# Nanobody binding at the C-terminal strands of EutN

A loop proline sits at one side of this binding site on EutN, a bacterial ethanolamine utilization protein. Near it lie the protein's N-terminus and a largely hydrophobic stretch of C-terminal strands.

Target sequence: MTLCRVTGSVTTTIKHESLRGKTLLVCQPIDPATGADRGKTMVAVDTVQAGVGDTVLVLDEGTAARKILGEPAAPIRTVITAIVDTVIVDGA

Starting nanobody: EVQLVESGGGLVQPGGSLRLSCAASGFTFISLYDYWVRQAPGKGLEWVSEIDDDDGDTKYPQSVRGRFTISRDNAKNTLYLQMNSLRPEDTAVYYCAKGELEPLSPRRARLYIVRGQGTLVTVSS

Predicted structure:
């Protein structure tokens, strides 16, 4: 799983039926220790009612993502699985 | 409480190799990932490798890709960093780190990042 910050949402015409009614959020991977951006943004299906500015855990594994969504044919591999309320570094 | 102890640092010539180890103990919560960060003199922390706890997928920044290899021995609770083709700019204190997840509710969690004391790697002629 990847730690991300939610930076936006996807506003687009969704053509694949399995994604209709799903919320898609833009997620920026971050370094857990520093909070710095690392790597490219990804689009993930939100299952936890996250919002822009939230820190989230993203599952980036297509089989598990489709199982969580209940969509075995969905063209999606990324799902937001949790909102991270706090990141505690070295017990601080 | 998780404790992490790094070892294997030292002085090495450019082009040389080192293998760092990180022994972990005292797990409390769900383990998510293990990774290495480094801090060069006068600089901030730089992420240098990560291994996913579930599928063992590895990730590297471009600065070390092809030269560094992260691995894990789950039976020994030990994380490794094999560093090859070392360059003077790789000189830094290297820290292993571990992310542990405390579930708070079905949708919310707290993430703990534990880091060791570090081991110094010096790459110099």

All structures are computed, and each effect comes from comparing modelled interfaces rather than from measurement. Numbering is sequential along each chain and follows no antibody scheme.

At the start, binder CDR3 residues 107, 109, 111 and 113 form backbone hydrogen bonds along target I83 to D90. Binder Y33, Y35 and I113 meet the proline, target P32, while binder E50 and R108 form salt bridges with target R38 and D85, respectively. Each round edits the best binder so far, called the reference, and is compared with it.

## The CDR3 strand and its flanking charges

Round 1 combines E50V and K59Q in CDR2 with R108W and Y112F in CDR3, and is predicted to impair binding. The variant cannot be placed reliably, so its contacts are unknown. Losing the charges that pair with target R38 and D85 is a plausible cause. The starting design remains the reference.

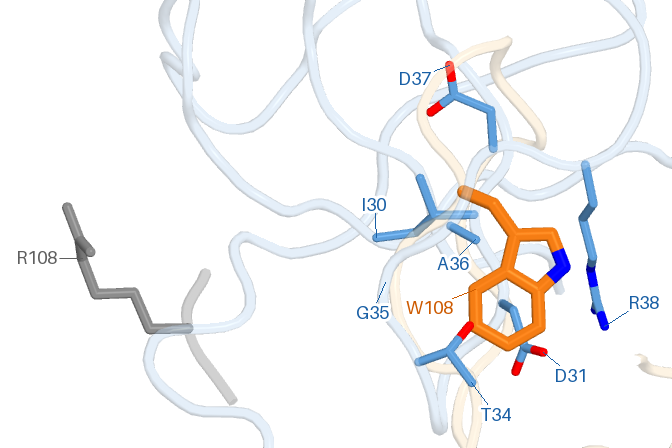
R108W, with the variant laid onto the reference pose, shows the old side chain in gray, the new one in orange and target residues including D31, T34 and R38 in blue. The close-ups each come from a single predicted structure, whose polar contacts are dashed; the text counts only contacts that most of the models share.

Round 2 makes D55G in CDR2 and R107S, A109P and Y112H in CDR3. Predicted affinity is much lower, and no dependable pose emerges. In the reference, the backbone of binder A109 hydrogen-bonds to target I83 and D85. Proline has no amide hydrogen to donate and probably disrupts this pairing, though the other edits may contribute.

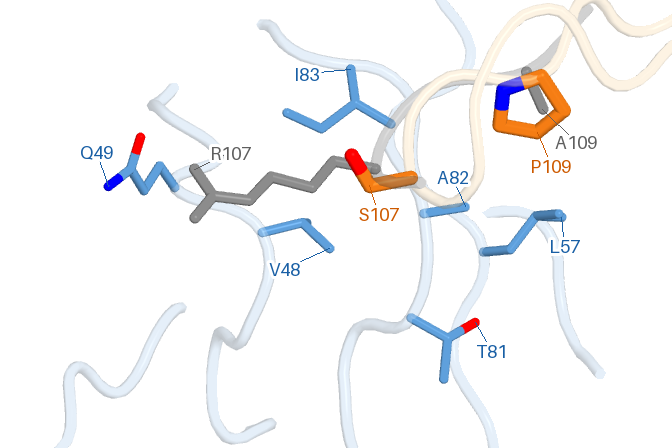
R107S and A109P are shown with target V48, Q49, A82 and I83.

Round 3 pairs L101F with R108K in CDR3 and is predicted to be very harmful. Binder L101 normally rests against target L57, while R108 lies on target I83 and pairs with D85. The new arrangement is uncertain. A ring might crowd L57, or lysine might poorly replace arginine's broad charged group.

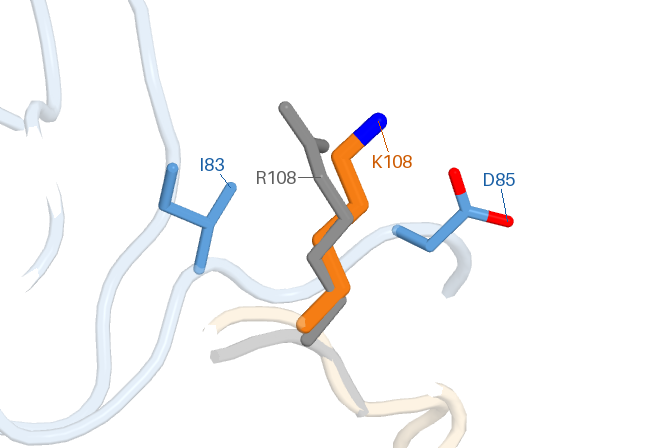
R108K is shown beside target I83 and D85.

In round 4, Y33M in CDR1 with R108Y and A109Y leaves predicted affinity about the same. Binder M33 still touches target P32 but loses the hydrogen bond to L3, and Y108 keeps target I83 but gives up the salt bridge. Binder Y109 retains the backbone pairing and adds contact with target A82. Gains and losses may cancel, and the reference is unchanged.

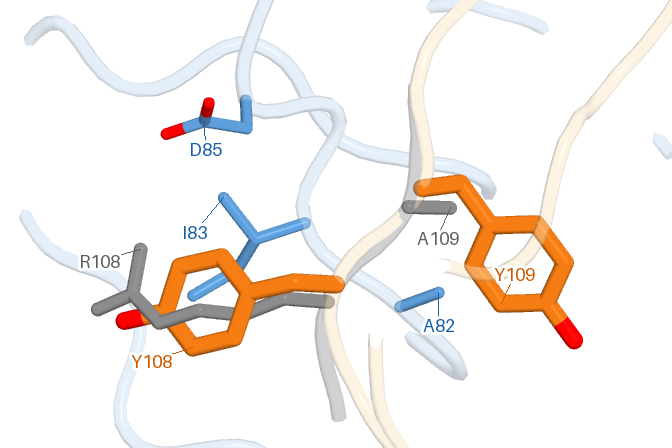
A109Y and R108Y appear with target A82, I83 and D85.

Round 5 makes A109V and Y112H, which together are predicted to improve binding. Binder V109 keeps the backbone bonds and adds packing against target A82 and V84, whereas H112 only grazes target I88, where tyrosine had packed. Elsewhere, binder L32 leaves target L57, and binder K59 nears the like-charged target R38. Valine suits both a strand and these nonpolar neighbours, making it the likelier, though unproven, contributor. Both edits enter the reference.

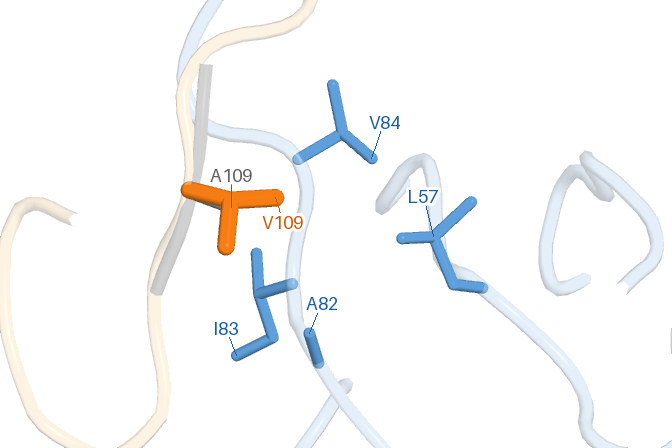
A109V is shown among target L57, A82, I83 and V84.

## The two ends of the paired strand

Round 6 brings D34E in CDR1 together with G99S and R107S in CDR3, and is predicted to be harmless, with no clear gain. Binder position 34 has no stable contact either way, and S99 just brushes target P32. Binder S107 loses arginine's hydrogen bond to target Q49 but keeps the V48 contact and the backbone bond to I83, suggesting that the Q49 bond is dispensable. The edits are not kept.

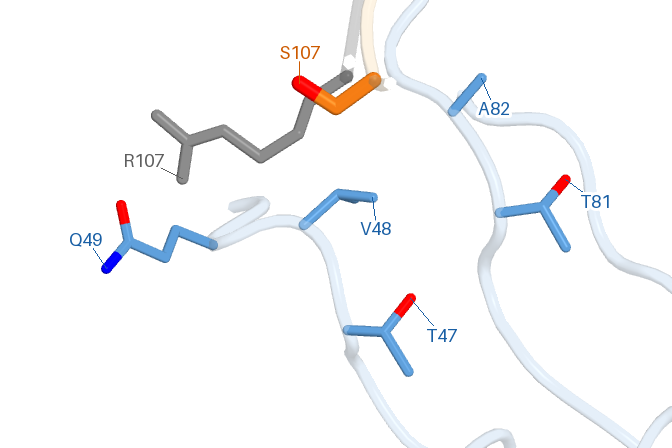
R107S is shown with target T47, V48 and Q49.

With H112Y and I113W in round 7, predicted affinity is much lower. Binder I113 had fitted against target P32, V87 and V89, but the variant has no trustworthy pose to compare. Tyrosine at 112 was compatible with the starting pose, so the bulky tryptophan, or the two rings together, may fit badly in this background.

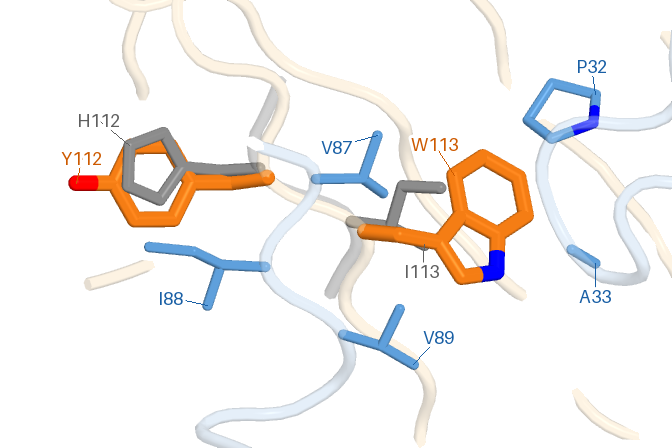
I113W and H112Y appear with target P32, A33, V87, I88 and V89.

Round 8 combines F29Y and S31G in CDR1 with G99A and R107L, and is predicted to be helpful. The first three positions make no lasting target contact before or after. Binder L107 drops the bond to target Q49 while holding V48 and the I83 backbone. Leucine may be a better partner for the nonpolar valine, but the contacts do not settle the cause. All four edits are carried forward.

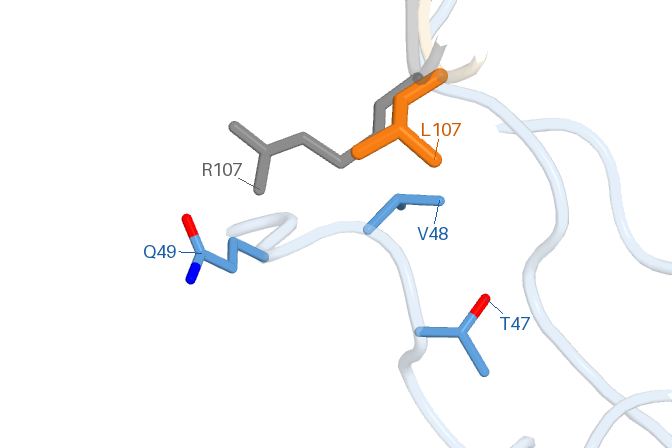
R107L is shown next to target T47, V48 and Q49.

In round 9, E50R and R110Q are predicted to impair binding. Reversing the charge at binder position 50 removes the salt bridge to target R38. In CDR3, Q110 still touches target I88 but loses arginine's packing and hydrogen bond with T86. Either loss could matter, and the reference stands.

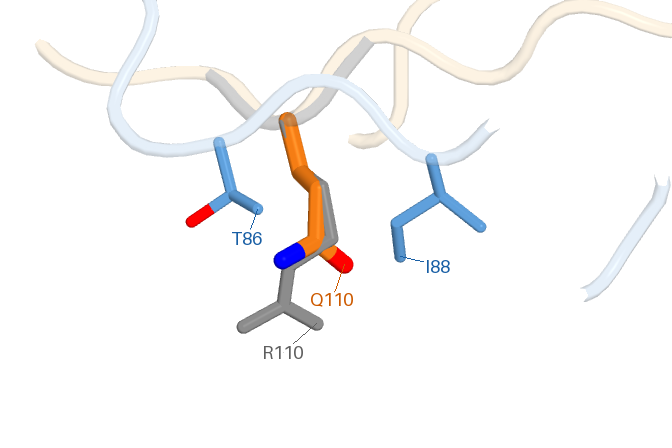
R110Q is shown with target T86 and I88.

## The hydrophobic patch around target P32

Round 10 makes Y33L, L111F and I113W, and predicted affinity is higher. Binder F111 keeps leucine's contacts with target L3 and V87 and also reaches P32 and L57. Binder W113 adds target A33 to P32 and V89, and both positions keep their backbone bonds. Binder L33 gives up P32 and the hydrogen bonds to target M1 and L3, barely reaching M1.

Nearby, binder K59 gains a hydrogen bond to target T2, Y35 leaves target A33, R110 loses its hydrogen bond to target T86, and D55 nears the like-charged target E61. A smaller residue at 33 may make room for the two rings, which could explain why W113 fares differently than in round 7, although position 112 also differs. The three edits join the reference.

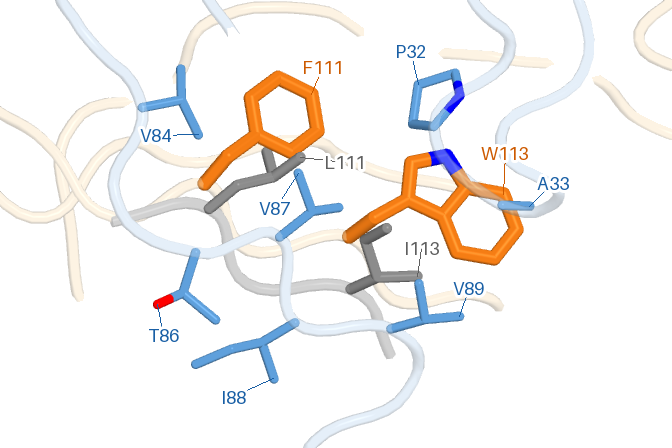
L111F and I113W are shown with target P32, A33, V87 and V89.

Round 11, with L33Y, K59H and F111I, is predicted to be very harmful. Binder I111 touches target V84 and V87 but no longer L3, P32 or L57. Binder H59 loses lysine's hydrogen bond to target T2 and salt bridge with D60. The restored Y33 bonds to the backbone of target M1 and T2, while binder L32 and D52 lose their hold on M1. The new bonds apparently cannot offset these losses.

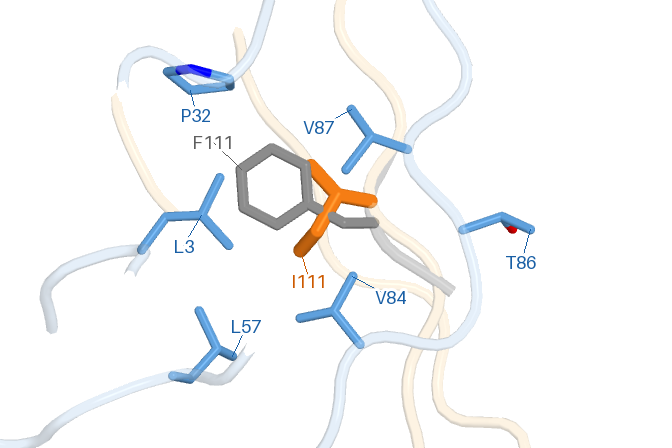
F111I is shown among target L3, P32, L57, V84 and V87.

Round 12 makes H112Y and W113I and is predicted to impair binding greatly. Binder Y112 packs against target I88, and I113 trades target A33 for V87, with the backbone pairing intact. Binder K59 loses its bond to target T2, but Y35 regains target A33 and R110 its bond to target T86. These modest shifts do not explain so large a drop, though tryptophan may cover the patch more fully.

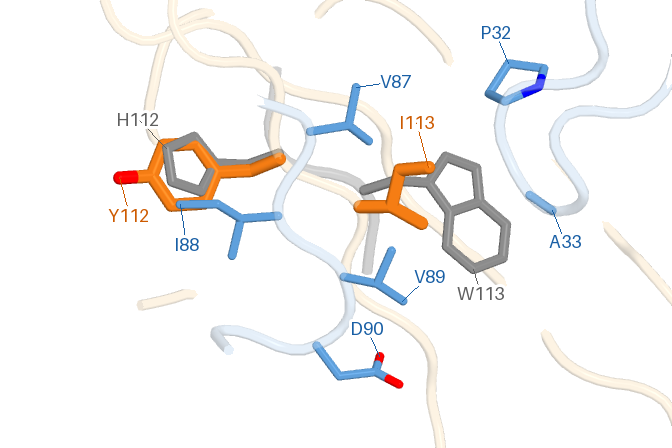
W113I and H112Y appear with target P32, A33 and V87 to D90.

## The CDR2 rim and the CDR3 side chains

The CDR2 edits of round 13, D52P and D57A, are predicted to be harmless, leaving affinity about level. Binder P52 loses the hydrogen bond to the backbone of target M1, A57 no longer skims target E61, and K59 loses its bond to target T2. Two like-charge approaches also disappear, binder D55 to target E61 and binder K59 to target R38, which may compensate. The reference stays as it is.

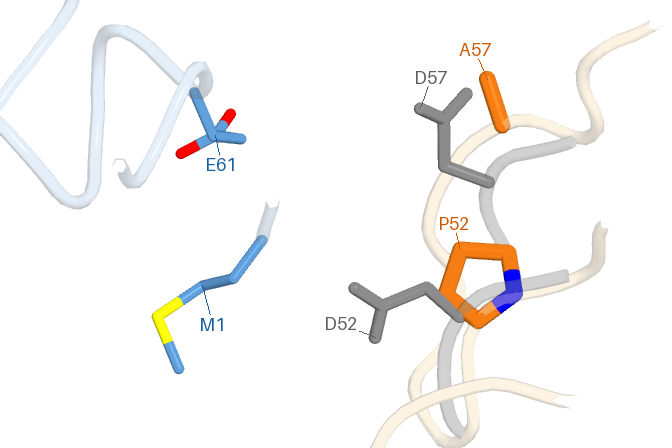
D52P and D57A are shown with target M1 and E61.

After R108D and R110L in round 14, predicted affinity is far lower. The variant finds no reliable placement. Aspartate at 108 would face target D85 with a like charge where a salt bridge had been, and leucine replaces an arginine that lay across target T86 and I88. Repulsion is a reasonable explanation, but neither edit is tested alone.

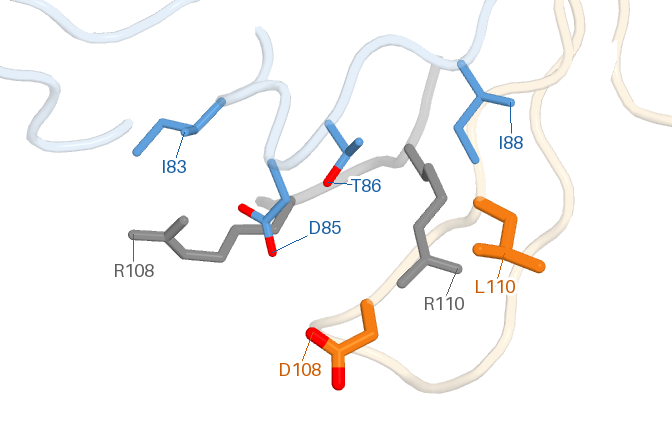
R110L and R108D, laid onto the reference pose, are shown with target I83, D85, T86 and I88.

Round 15 combines L107Q, V109M and W113Y and is predicted to impair binding severely. Binder Q107 and Y113 keep their predecessors' partners, but M109 leaves target A82 and V84 for L57. Hydrogen bonds from binder K59 to target T2 and from binder R115 to target D90 also go. The loss of valine's compact fit may be responsible, as may the more polar residues at 107 and 113.

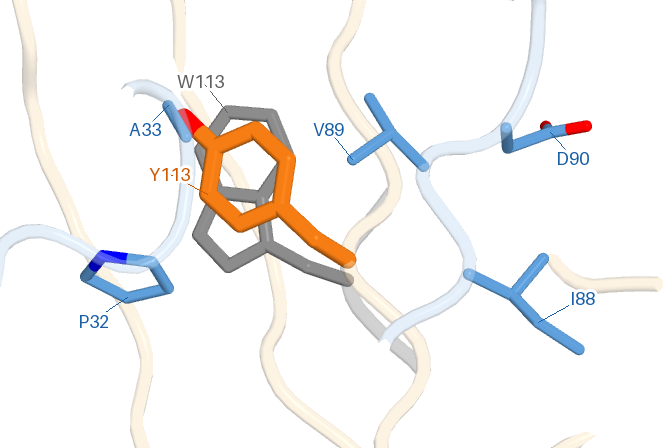
W113Y is shown with target P32, A33, V89 and D90.

In round 16, D55N, L107S, H112Y and W113I are predicted to be very harmful. Binder N55 removes the like charge near target E61, S107 keeps target V48, and Y112 packs against target I88. However, binder I113 does not reach target A33, Y35 leaves target P32, and R110 leaves target T86. The edits at 112 and 113 give a large drop by themselves in round 12, so they probably account for much of this one.

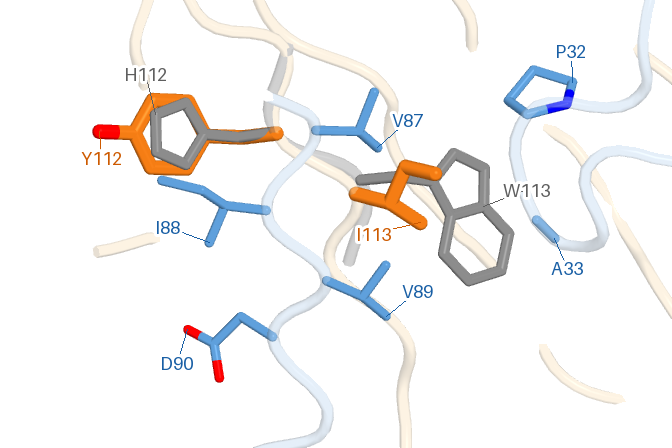
W113I and H112Y are shown against target P32, A33, I88 and V89.

Round 17 makes Y35N, D55M, L107D and R110K, and predicted affinity is much lower. In CDR1, N35 loses tyrosine's contact with target P32, while M55 in CDR2 has no stable partner. Binder D107 keeps its backbone bond but sets a charge against the nonpolar target V48, and K110 holds target I88 without T86. Binder H112 gains packing with target I88, but framework R115 loses its salt bridge and hydrogen bond to target D90. Several losses probably add up.

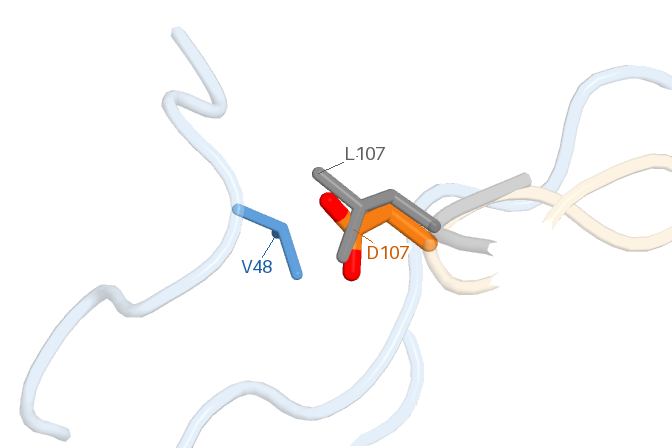
L107D is shown beside target V48.

Round 18 combines L33Y, D52M and D55K and is predicted to impair binding greatly. Binder Y33 packs against target T2, L3 and P32 and bonds to the L3 backbone. Binder M52 loses the bond to target M1, K55 only brushes target R77, and K59 loses its bond to target T2. Round 13 tolerates losing those same two bonds, so tyrosine may instead be competing with the binder's rings around P32. The contacts alone do not show this.

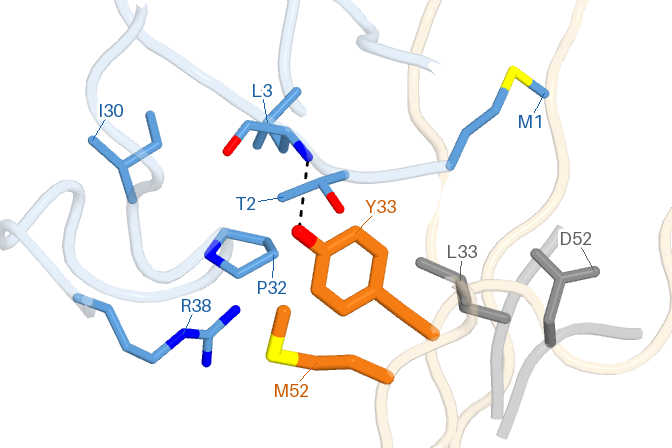
L33Y and D52M appear with target M1, T2, L3, P32 and R38.

## The whole interface

The best design is the reference set in round 10, with much higher predicted affinity than the start. It carries F29Y, S31G, Y33L, G99A, R107L, A109V, L111F, Y112H and I113W.

Final nanobody: EVQLVESGGGLVQPGGSLRLSCAASGFTYIGLLDYWVRQAPGKGLEWVSEIDDDDGDTKYPQSVRGRFTISRDNAKNTLYLQMNSLRPEDTAVYYCAKAELEPLSPLRVRFHWVRGQGTLVTVSS

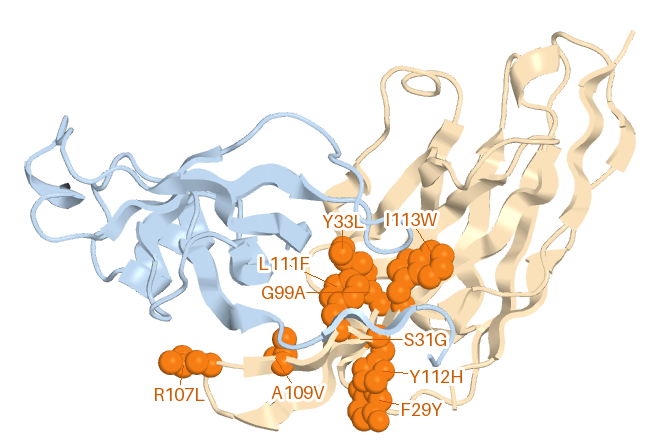
The final complex is shown with the target in pale blue, the binder in pale orange and the side chains that differ from the start as orange spheres.

The predictions favor a CDR3 that pairs its backbone with target I83 to D90 and presents hydrophobic side chains at alternating positions. These are leucine at 107 against target V48, compact valine at 109 against A82 and V84, phenylalanine at 111 across L3, P32, L57 and V87, and tryptophan at 113 over P32, A33 and V89. The two rings are favored in the company of binder L33 and H112, so the evidence supports the combination more than any one residue.

Around this core, the predictions favor keeping binder Y35 on target P32 and binder R110 across target T86 and I88. They also favor complementary charges, with binder E50, R108 and R115 facing target R38, D85 and D90, respectively. Binder positions 52 and 57 appear more tolerant.

The modelled results argue against proline within the paired strand, acidic residues at 107 or 108, a positive charge at 50, smaller side chains at 111 or 113, and tyrosine at 33 or 112 once the two rings are in place.